Side-chain swaps in a minibinder against ribosomal protein bL9

The target was large ribosomal subunit protein bL9 from Bacillota.

Target sequence: MKVILLTDVKGMGKKGDLLEAKDGYARNYLLPRELAMEATPSNLRELDHQNAAKDKKEIKALEKAEALKNKMEKEVLEMKVKAGEAGRIFGSVTAMDISTGLKRLGYNVDKKRIVLEHPLKTLGEHEVKLKLHPQVQAKIRLLLVGEE

Starting binder sequence: SSEEPEKLVELARKASPEGVVRIMLKLLYAVRSGAKLSPEGQKALLRIAKIFSEKVPPKDIEKYIKSLYPDISDEDAHSRSSRLQRFVFMVENQ

Nothing here rests on binding measurements; every structure and every effect is a prediction.

1. The swap Y29K, in binder helix 2, was predicted to weaken binding. The tyrosine had packed against target E58 and hydrogen-bonded to it, whereas the lysine lay against target L62 and formed a salt bridge with target E66. Binder D71 also gained a salt bridge to target K131, but the new charge pairs apparently could not replace the aromatic ring and its hydroxyl. The starting binder remained the parent sequence.

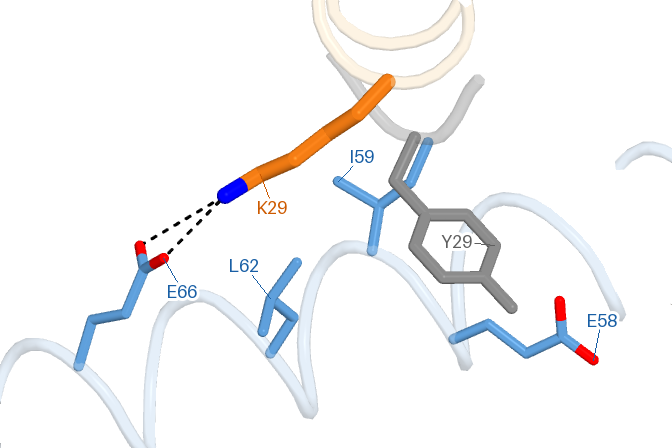
Y29K near target E58, I59, L62 and E66, with the old side chain in gray, the new one in orange and target residues in blue. These views use one predicted model apiece and draw its polar contacts as dashes; the description keeps to bonds found in a majority of the models.

2. M90F, in binder helix 5, left predicted binding about the same. Phenylalanine kept the methionine's contact with target L44 and also reached target P41. The extra hydrophobic contact brought no clear benefit, and the swap was not kept.

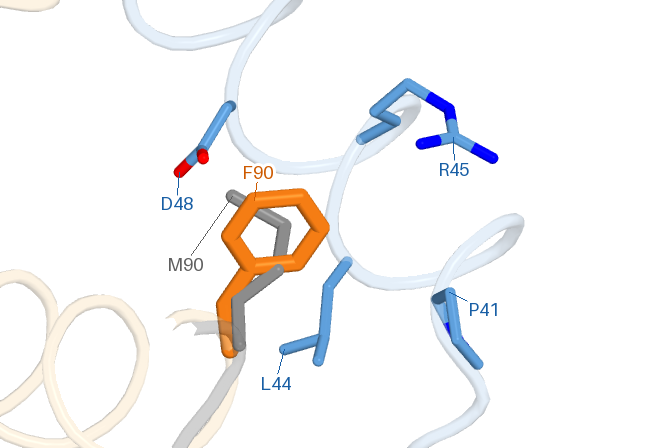
M90F with target P41, L44, R45 and D48.

3. The predicted effect of S33E, in binder helix 2, was negative. Both side chains rested against target I59, but the glutamate brought its carboxylate close to target E63. Charge repulsion, perhaps together with the added bulk, was the likely cost.

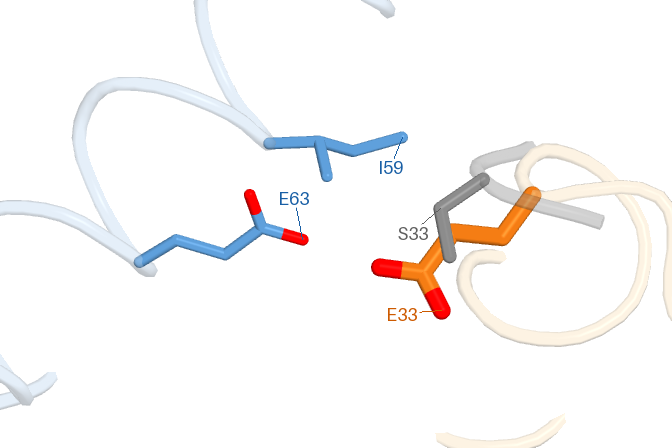
S33E beside target I59 and E63.

4. H78L, in binder helix 5, was expected to hurt. The histidine had packed against target K14 and hydrogen-bonded to target D17 and the backbone of target K15. With leucine, the binder could not be placed reliably on the target, possibly because a hydrocarbon side chain cannot make those bonds.

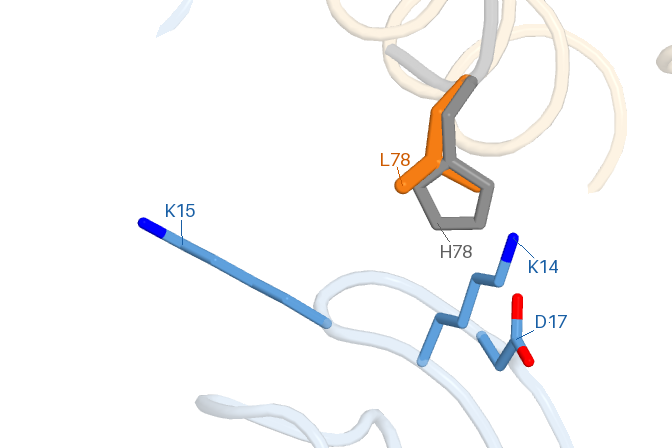
H78L with target K14, K15 and D17.

5. For D71E, in a binder loop, the predicted effect was neutral. The aspartate's salt bridge with target K112 disappeared, and the longer glutamate only grazed target R113. That bridge therefore seemed to contribute little. The parent sequence was unchanged.

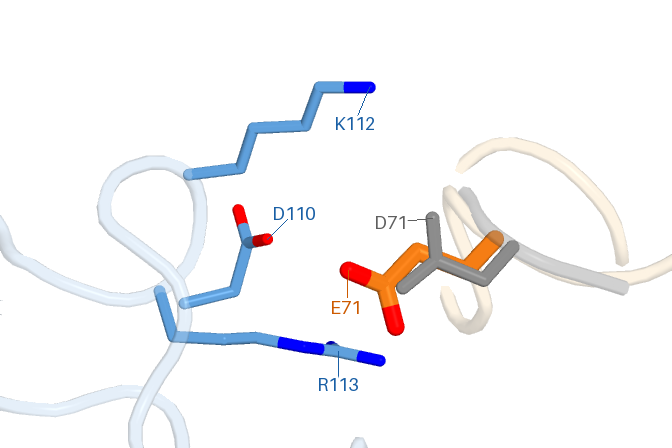
D71E near target D110, K112 and R113.

6. Y69R, also in a binder loop, was predicted to diminish binding. The tyrosine had lain against target H133 and P134, while the arginine touched P134 and Q135 of the target. A flat aromatic ring probably suited the histidine and proline rings better than a flexible, charged chain did.

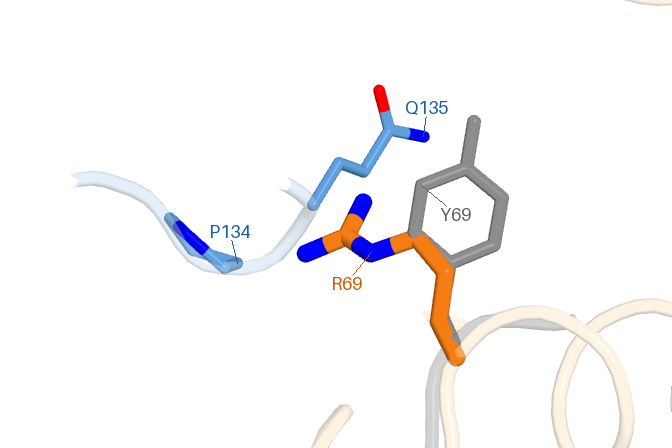
Y69R with target P134 and Q135, the old binder superimposed on the new pose.

7. R22A, in binder helix 2, made little difference to predicted binding and was not carried forward. The arginine had hydrogen-bonded to the backbone of target P134 and, through its own backbone, to target Q135. Alanine scarcely reached Q135, while binder K26 gained a salt bridge with target E66. Either the lost bonds mattered little or the new bridge offset them.

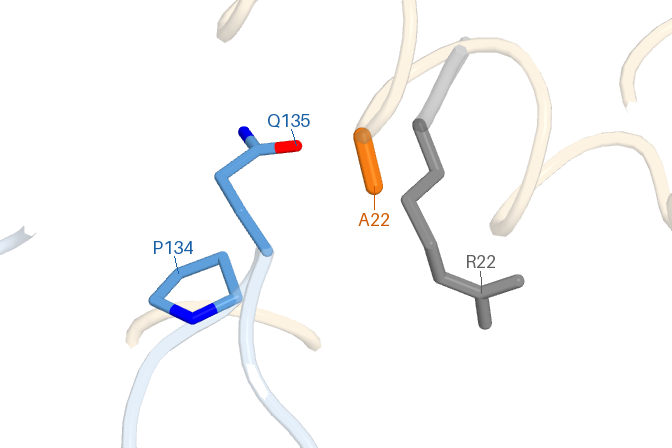
R22A beside target P134 and Q135.

8. S33G was expected neither to help nor to hurt. Glycine retained only a trace of the serine's contact with target I59, which suggested that this packing was dispensable. The parent sequence kept its serine.

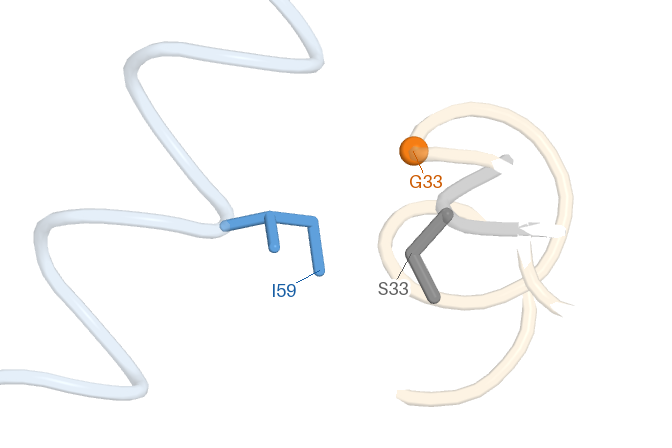
S33G next to target I59.

9. F89V, in binder helix 5, had a negative predicted effect. Phenylalanine had spanned target K2, L18 and L44, but valine reached only L18 and seemed too small to cover this largely hydrophobic patch. Binder R83 also came near target K54, a pairing of positive charges that may have added to the cost.

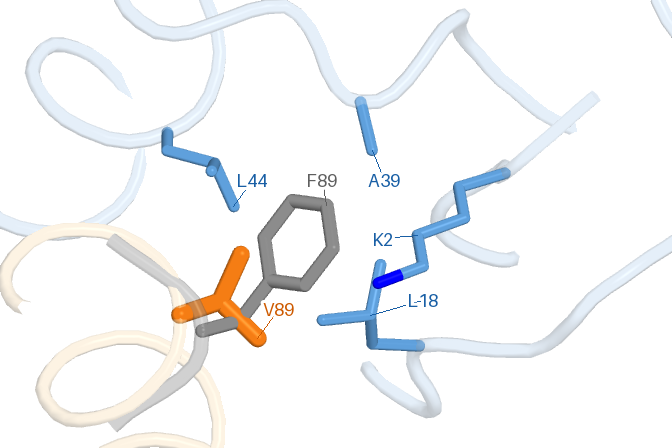
F89V with target K2, L18, A39 and L44.

10. The design with S33W was predicted to weaken binding. Serine had touched target I59, and tryptophan extended that packing to target K56 and E63, so the contacts alone did not explain the result. Together with the glutamate and glycine designs, it suggested that this position preferred a small residue.

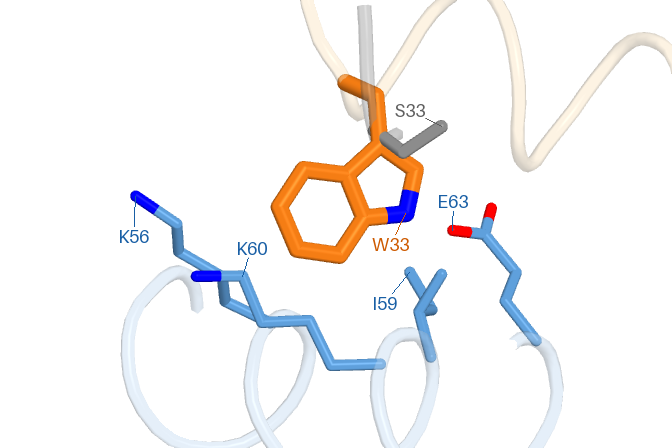
S33W among target K56, I59, K60 and E63.

11. R86K, in binder helix 5, was expected to hurt. Lysine preserved the charge, the packing against target I4 and the hydrogen bond to the backbone of target G16, to which binder S82 now bonded as well. However, it exchanged contacts with target L44 and L47 for contact with target L18. Arginine's longer reach and flat guanidinium group probably fitted these hydrophobic residues better.

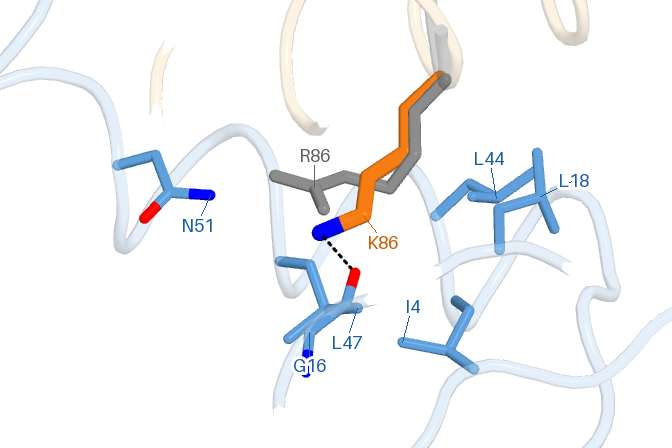
R86K with target I4, G16, L18, L44, L47 and N51.

12. F89L was predicted to diminish binding sharply. In place of the ring's packing against target K2, L18 and L44, there was no trustworthy bound arrangement to inspect. Hydrophobic character alone appeared insufficient here, although why leucine fared worse than valine was unclear.

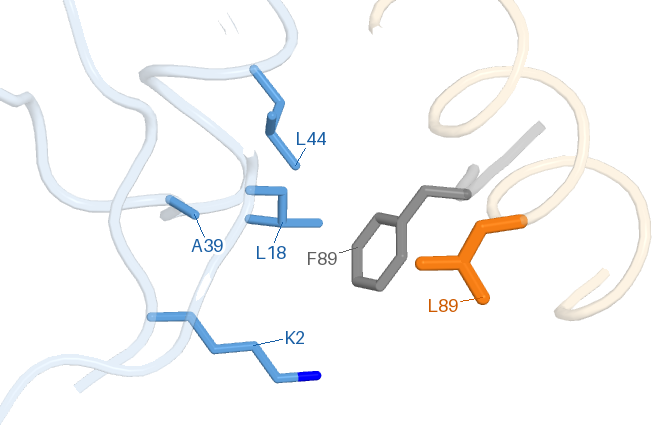
F89L near target K2, L18, A39 and L44.

13. With S82L, in binder helix 5, the predicted effect was negative. Serine had sat against target G16, whereas the leucine design's position on the target was uncertain. Packing against a glycine means approaching the backbone closely, so the larger side chain may have lacked room.

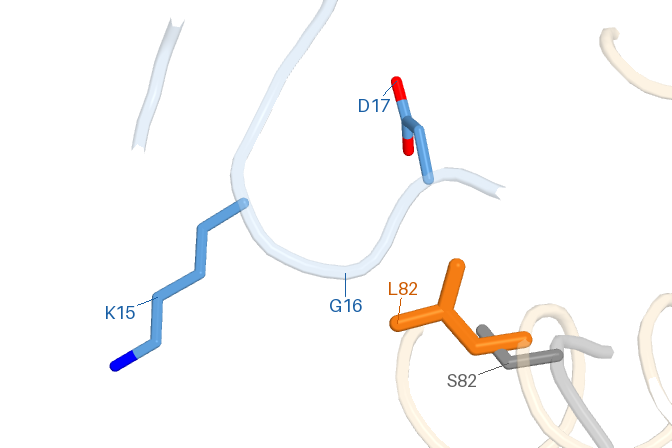
S82L beside target K15, G16 and D17.

14. H78K was expected to hurt greatly. The histidine had engaged target K14, K15 and D17, but lysine gave no dependable model of the complex. As with leucine, losing the ring's particular hydrogen-bonding geometry was a plausible cause. A positive charge beside the target's lysines might have explained the heavier penalty.

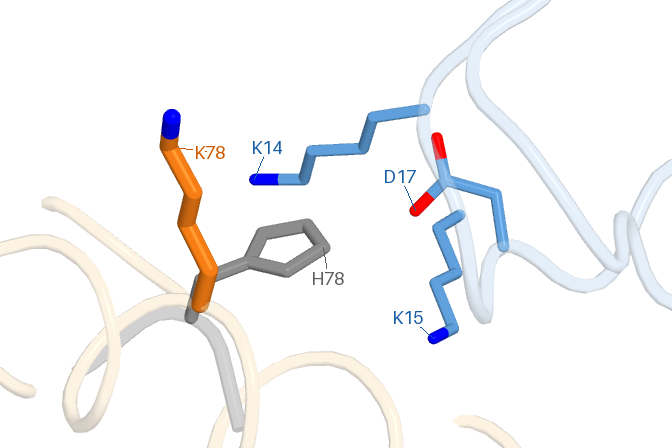
H78K with target K14, K15 and D17.

15. R32H, in binder helix 2, was predicted to strengthen binding. Arginine had formed salt bridges with target D48 and D55 and packed against D55. Histidine hydrogen-bonded to both aspartates and packed against them and target A52. Elsewhere, binder Y29 gained contact with target D55, binder Y69 packed against and hydrogen-bonded to target E58, and binder R86 lost contact with target L44. The compact ring may have let the binder settle more snugly against the target helix. This design became the parent sequence.

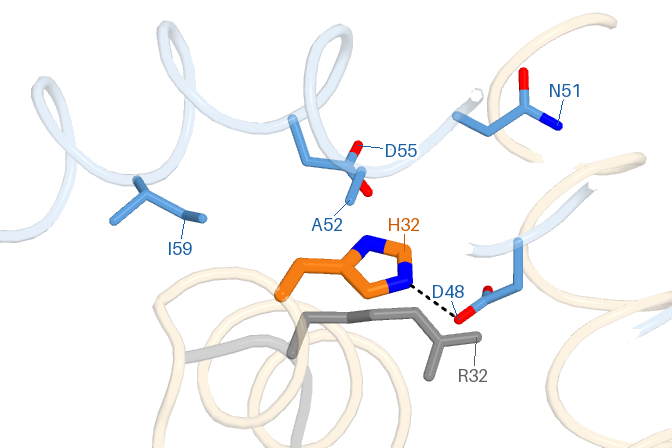
R32H with target D48, N51, A52, D55 and I59.

16. Made on the parent sequence carrying H32, F89P had a strongly negative predicted effect. It removed the ring that had covered target K2, L18 and L44, and no credible binding mode emerged. Proline lacks a backbone amide hydrogen, so it may also have distorted binder helix 5.

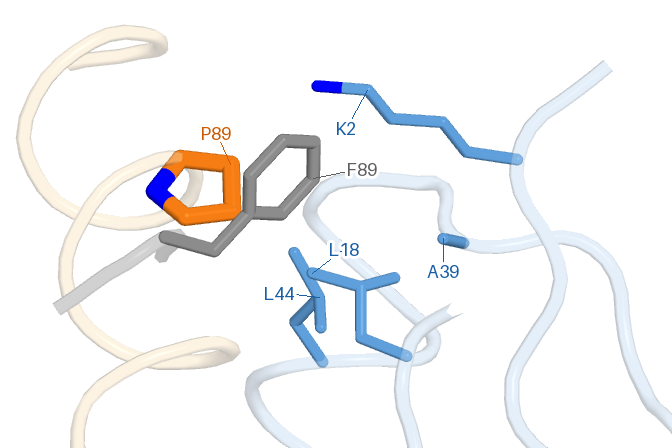
F89P beside target K2, L18, A39 and L44.

17. L28R, in binder helix 2, was predicted to boost binding substantially. Leucine had only brushed target D48 and D55, whereas arginine formed a salt bridge with D55. Binder Y29 traded its contact with target D55 for a hydrogen bond to target E58, and binder H78 bonded to the backbone of target K15. The gain came even though binder H32 lost its hydrogen bond to target D48 and its packing against target A52, and binder D76 approached the like-charged target E58. Replacing a little-used hydrophobic side chain with a positive one beside this acidic surface was the likeliest explanation. The design, carrying R32H + L28R, became the parent sequence.

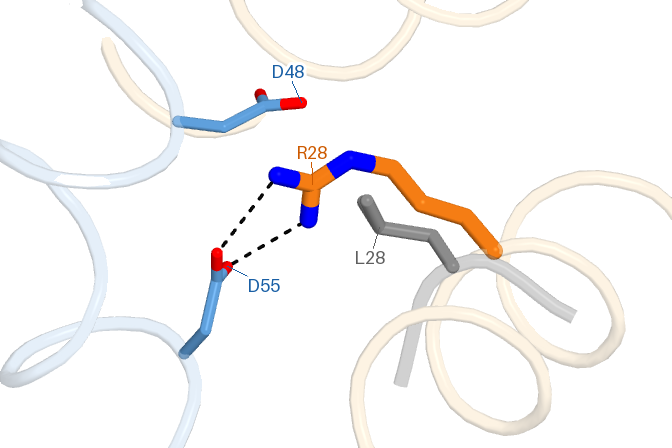
L28R near target D48 and D55.

18. R80Q, in binder helix 5, was predicted to weaken binding. Arginine had packed against target E58 and formed a salt bridge with it, while the neutral glutamine made only glancing contact with target D55. The changes at binder Y29, H32, D76 and H78 that had accompanied L28R were also reversed. R80 thus seemed to help set the binder's position along the acidic helix, and it was retained.

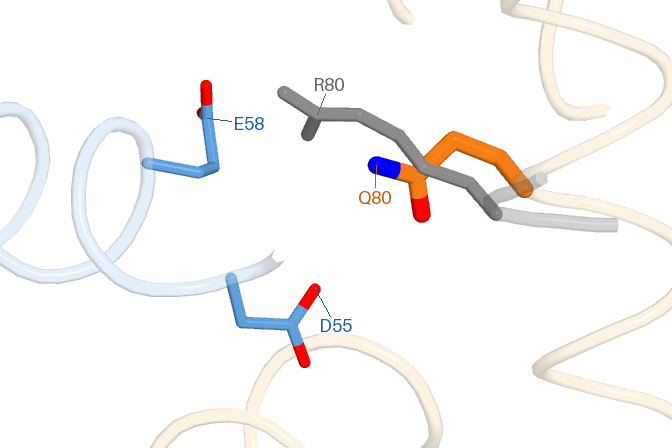
R80Q with target D55 and E58.

The best design overall carried L28R + R32H. It was predicted to bind far better than the starting binder, and its interface was modelled with confidence.

Final binder sequence: SSEEPEKLVELARKASPEGVVRIMLKLRYAVHSGAKLSPEGQKALLRIAKIFSEKVPPKDIEKYIKSLYPDISDEDAHSRSSRLQRFVFMVENQ

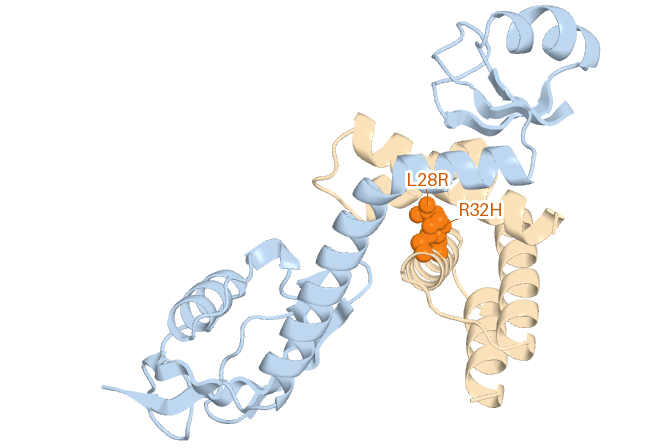
The whole final complex, with the target in pale blue, the binder in pale orange and the side chains changed by L28R + R32H as orange spheres.

On this target, the predictions favored positive and hydrogen-bonding side chains facing the acidic helix that bears D48, D55 and E58. In the final model, binder R28 paired with target D55, binder R80 with target E58, and binder R83, which was never varied, with both. Charge was not the whole answer: histidine outperformed arginine at binder position 32, and tyrosine outperformed lysine at position 29.

Along the rest of binder helix 5, the predictions favored specific shapes. These were histidine at 78 for target K14, K15 and D17, a small serine at 82 against target G16, arginine at 86 across target I4, L44 and L47, and phenylalanine at 89 over target K2, L18 and L44. In the binder loop, tyrosine at 69 was preferred against target H133 and P134. Binder positions 22, 71 and 90 tolerated the swaps tried.

The predictions argued against bulky or acidic residues at binder position 33, added bulk at 82, loss of the positive charge at 80, lysine in place of arginine at 86, and non-aromatic replacements for the rings at 29, 69, 78 and 89.